The target is a methanophenazine hydrogenase maturation protease from the Methanosarcinaceae, or possibly one domain of it.

Target sequence: MSILHAPVRILGCGSLLMGDDGVGLKVIEALKKTELEELEGLDIEDAGVCGLDLLNLFDGARKVIIVDAVLAGSRKGSVHLIEGKDLLNGTEPHTLVSIHDLTITDVLRIGEQVQSLPEIVVIGIEIGELATEISRDISPEVLKAVDKAIELIRAEIGELL

Its site combined helical residues (L52, D53, L55, N56, D106, R109, I110, Q113 and V114) with loop residues (G51, H100 to T103, and Q115). The binder was a nanobody, numbered here sequentially along its chain, as is the target.

Starting design: QVQLQESGGGLVQPGGSLRLSCAASGFTSDNFLDSWVRQAPGEGREWVSSINADGSRTYYADSVKGRFTIARDNVKNTLYLLMDSLKSDDTAVYYCARFNFDTGKLSWGQGTQVTVSS

Every structure and outcome below was computed, and none came from a measurement.

The first variant combined K105T and L106T in the binder's CDR3. K105 had only grazed target Q113, while L106 had rested against it and formed a backbone hydrogen bond with it. The pair ranked far worse than the start. It could not be placed reliably on the target, so no contacts explained the drop.

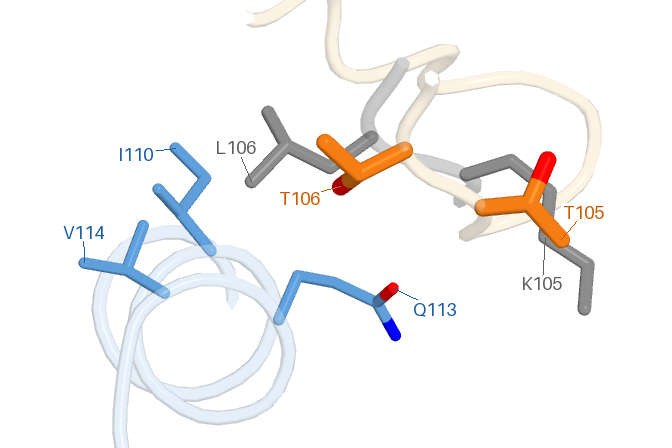
K105T and L106T near target I110, Q113 and V114, with old side chains gray, new ones orange and target residues blue. Each close-up shows one of several predicted models, with close polar atoms joined by dashes; the text follows the consensus of the predictions, so the two can differ.

Y59R replaced a CDR2 tyrosine that lay against target L52. This substitution was predicted to weaken binding greatly, and no dependable pose emerged. A charged guanidinium group was probably a poor partner for the leucine.

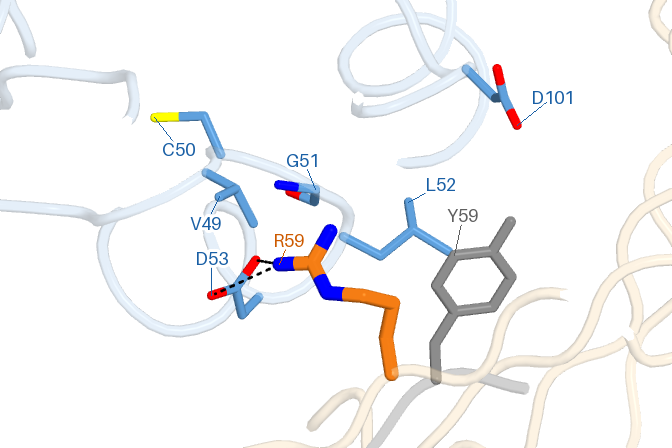
Y59R beside target G51, L52, D53 and D101.

S50W and Y59I changed two CDR2 residues facing target L52, which the serine had brushed and the tyrosine had pressed against. The variant ranked far worse, with its placement uncertain. Tryptophan may have been too bulky, or isoleucine the wrong shape.

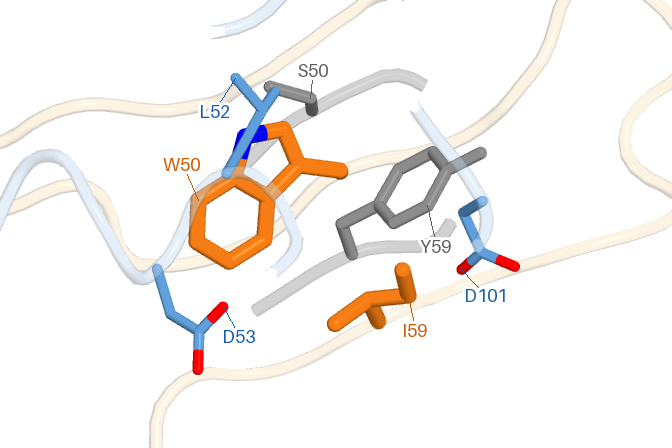
S50W and Y59I near target L52, D53 and D101.

F99Y and K105V came together in CDR3, where F99 had leaned on target R109 and I110 and K105 had hardly reached Q113. The variant ranked better and became the best design so far. Y99 kept the ring's contacts and added packing and a hydrogen bond to target D106, while V105 stayed marginal. A hydroxyl meeting a carboxylate was a plausible source of the gain, though neither substitution was tested alone.

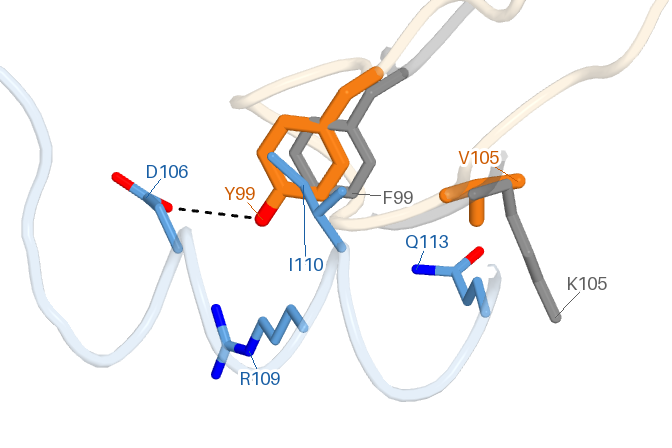
F99Y and K105V with target D106, R109, I110 and Q113.

On that background, L106T alone replaced the leucine that had packed and hydrogen-bonded against target Q113. It was predicted to strengthen binding and was carried forward. T106 scarcely met Q113, but the framework's contacts changed. Binder V37 took over from R45 against target V114, R45 bonded to the backbone of target Q113, and binder W47 traded its hydrogen bond to N56 for one between its backbone and that of V114. The smaller residue may have let the framework settle. Its earlier poor showing perhaps reflected K105T or the different background.

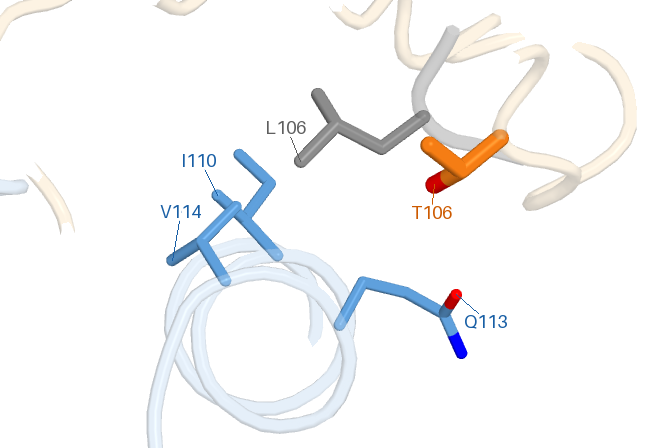
L106T beside target I110, Q113 and V114.

F101N and T106A replaced a CDR3 ring lying on target L102 and D106, and the threonine near Q113. This variant ranked far worse. The pose shifted, N101 held no steady contact, and the recent framework contacts disappeared, although A106 packed and hydrogen-bonded against target Q113. Asparagine was probably too short to reach the ring's former partners.

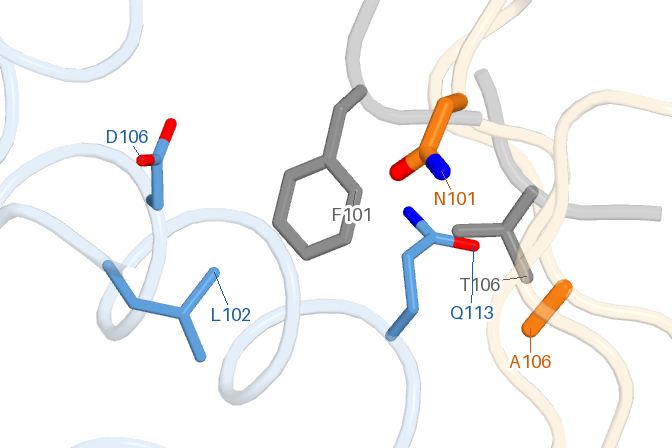
F101N and T106A with target L102, D106 and Q113.

F101R and T106M exchanged the same ring on target L102 and D106 and the same loosely engaged threonine. The pair ranked better, giving a new best design so far. R101 still lay against target L102, and added a salt bridge to D106 and a hydrogen bond to the backbone of D101. M106 spread across target I110, Q113 and V114, while binder Y59 gained contact with G51 and D53. Both substitutions made chemical sense: arginine offered a long stem for the leucine and a positive tip for the acid, and flexible methionine could follow a largely nonpolar helical surface.

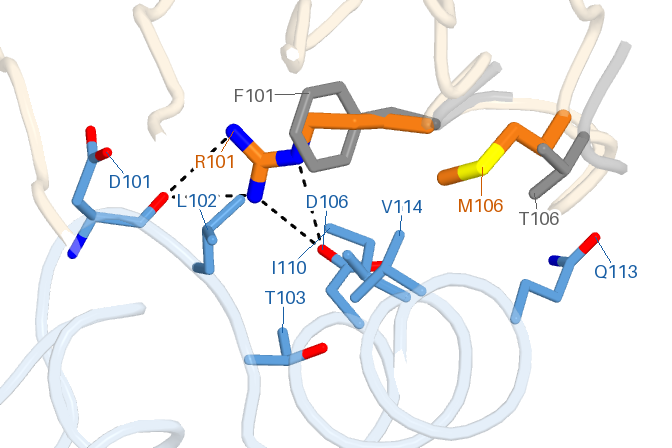
F101R and T106M among target D101, L102, D106, I110, Q113 and V114.

M106H put an imidazole where methionine had covered target I110, Q113 and V114. Predicted binding weakened sharply. H106 bonded to the backbone of target R109 but no longer reached V114, and binder W47 lost its backbone bond to that valine. The new hydrogen bond apparently could not pay for a poorer fit around V114.

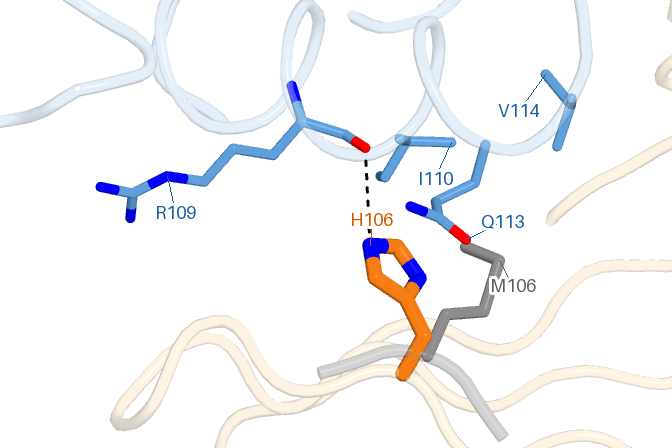
M106H with target R109, I110, Q113 and V114.

L33D and Y99D introduced two acids. In CDR1, L33 had touched target L52 and L102, while Y99 had engaged D106, R109 and I110. The variant ranked far worse and yielded no trustworthy pose. Burying one carboxylate between leucines and placing another beside target D106 were both likely to be costly.

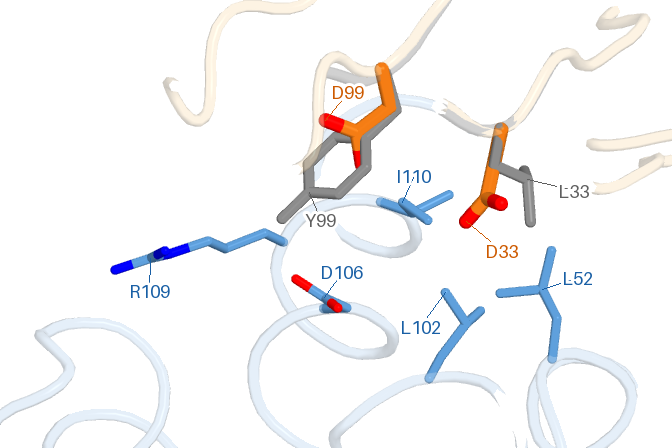
L33D and Y99D laid onto the earlier design's pose, near target L52, L102, D106, R109 and I110.

N52F and Y99P altered a CDR2 asparagine with no lasting contact and the tyrosine on target D106, R109 and I110. Together they were predicted to weaken binding greatly. F52 found target D101 and L102, but P99 kept only I110, and binder W47 and Y59 each lost a hydrogen bond. Besides removing the aromatic ring, proline may have distorted CDR3.

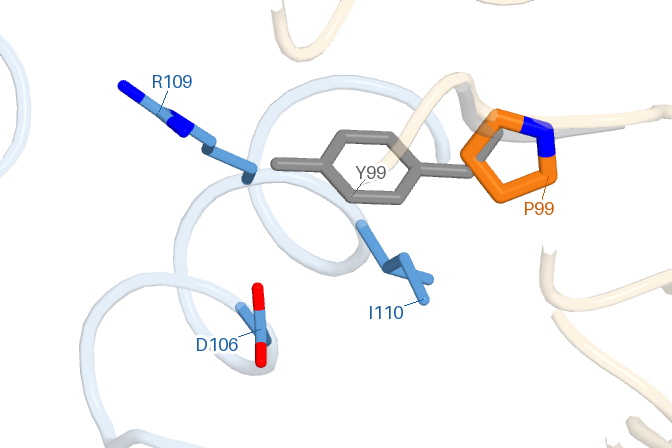
Y99P beside target D106, R109 and I110.

Y59R and Y99R swapped two binder tyrosines for arginine. Y59 had covered target G51, L52 and D53 and hydrogen-bonded to D101, while Y99 had held D106, R109 and I110. The result ranked far worse, without a reliable pose. Nearby acids were evidently not enough to favor this pair, perhaps because one arginine would face target L52 and the other the like charge of R109.

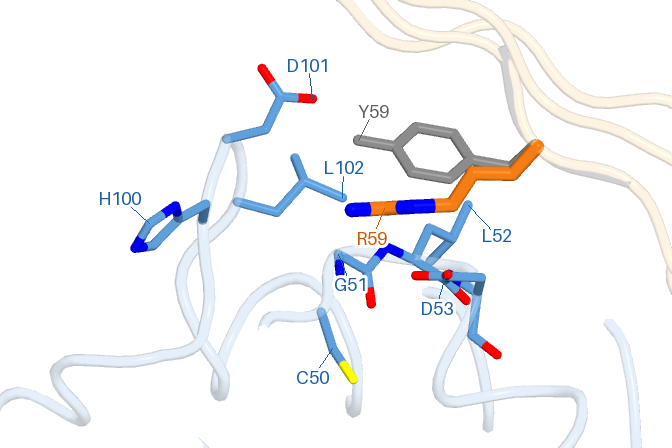
Y59R laid onto the earlier design's pose, near target G51, L52, D53 and D101.

L33K and S50T changed the leucine between target L52 and L102 and the serine at the edge of L52. This variant ranked far worse. K33 formed a salt bridge with target D101 and kept L102 but left L52, which T50 now touched. Binder Y59 also lost G51 and D53. The salt bridge may not have repaid the cost of drawing a charge out of water into a hydrophobic spot.

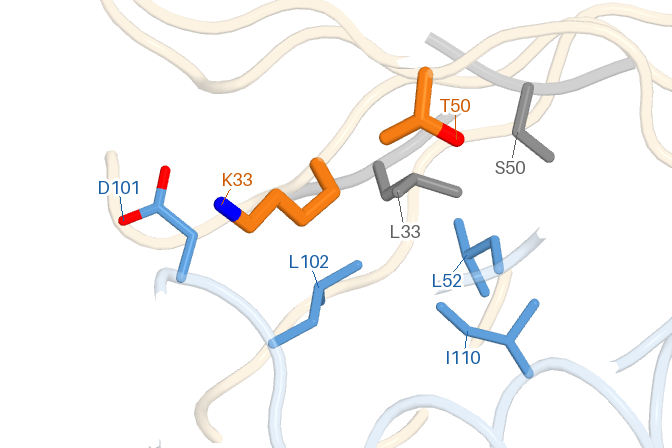
L33K and S50T with target L52, D101, L102 and I110.

Y99V alone removed the ring that lay along target D106, R109 and I110, and with it the hydroxyl. It was predicted to weaken binding. Valine reached only I110, and binder L33 slipped off target L52, suggesting that this position needed reach as well as hydrophobicity.

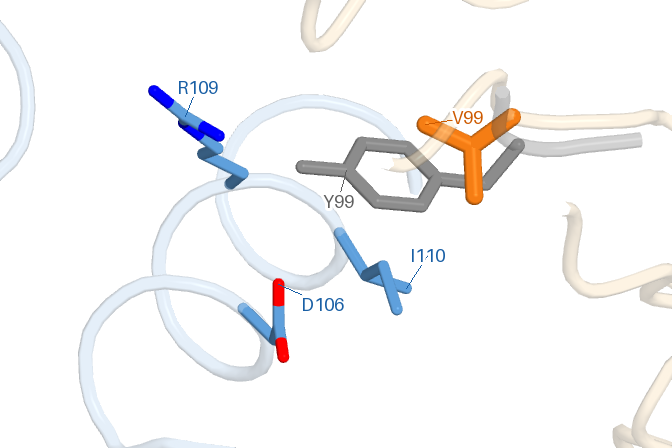
Y99V beside target D106, R109 and I110.

Y99F and R101Y changed both partners of target D106, one hydrogen-bonded to it and the other salt-bridged. The variant ranked far worse. F99 still rested on target R109 and I110, and Y101 on L102 and D106, but both polar links to the acid were gone and binder L33 lost both target leucines. Packing alone seemed a poor replacement for those links.

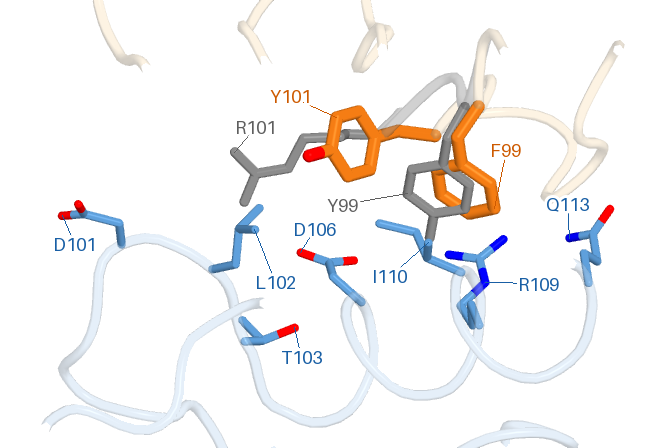
Y99F and R101Y among target D101, L102, D106, R109 and I110.

Y59N and R101K replaced the tyrosine on target G51, L52, D53 and D101 and the arginine on D101, L102 and D106. The ranking was essentially unchanged, and the best design so far was retained. N59 touched only target L52, while K101 kept L102 and the bond to D101's backbone without the salt bridge. The contacts did not explain this tolerance, but neither that ring nor that bridge appeared indispensable.

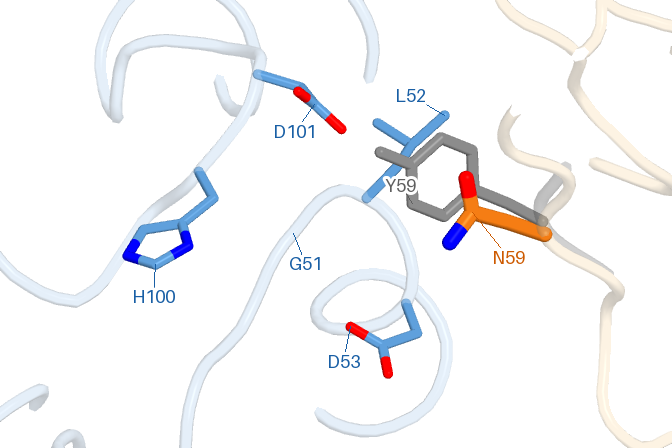
Y59N near target G51, L52, D53, H100 and D101.

N52S and Y99H changed the unengaged CDR2 asparagine and the tyrosine on target D106, R109 and I110. The pair ranked worse. S52 found no steady partner either, and H99 kept R109 and I110 but lost D106, which was the likelier cause.

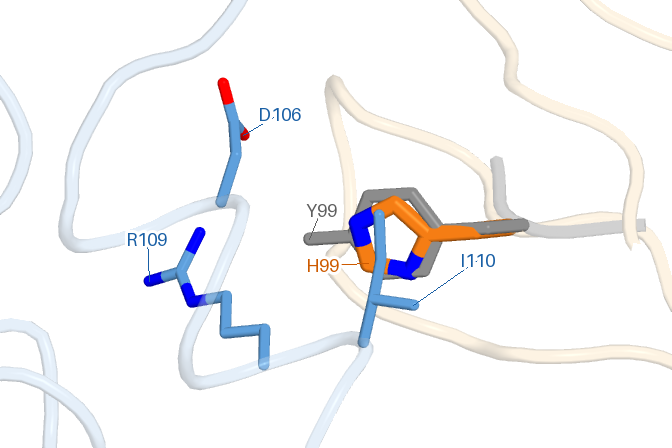
Y99H beside target D106, R109 and I110.

The best design overall carried F99Y, F101R, K105V and L106M. It ranked far better than the start, and its interface was predicted with confidence.

Final design: QVQLQESGGGLVQPGGSLRLSCAASGFTSDNFLDSWVRQAPGEGREWVSSINADGSRTYYADSVKGRFTIARDNVKNTLYLLMDSLKSDDTAVYYCARYNRDTGVMSWGQGTQVTVSS

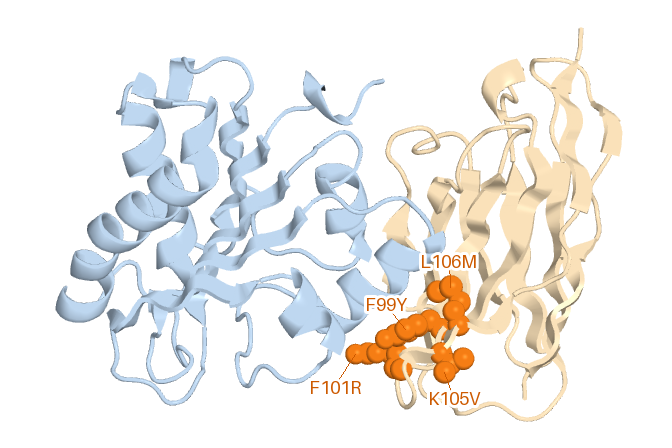
The final complex, with the target pale blue, the binder pale orange and the side chains that differ from the start as orange spheres.

Against this target, the predictions favored an interface carried by three CDR3 positions. Binder position 99 did best with tyrosine, which lay along target R109 and I110 and hydrogen-bonded to D106. Position 101 suited a long, positive side chain, arginine or apparently lysine, that could cross target L102 and reach the backbone of D101. Position 106 suited flexible, nonpolar methionine over target I110, Q113 and V114. In support, the predictions favored hydrophobic L33 between target L52 and L102, tyrosine or possibly asparagine at binder position 59, and framework V37, R45 and W47 seated around target Q113 and V114.

They disfavored histidine at binder position 106, arginine at 59, and variants that put a charge at 33, placed a neutral residue at 101 or gave up the tyrosine at 99. A new hydrogen bond or salt bridge did not improve predicted binding when it came at the expense of packing at position 33 or 106.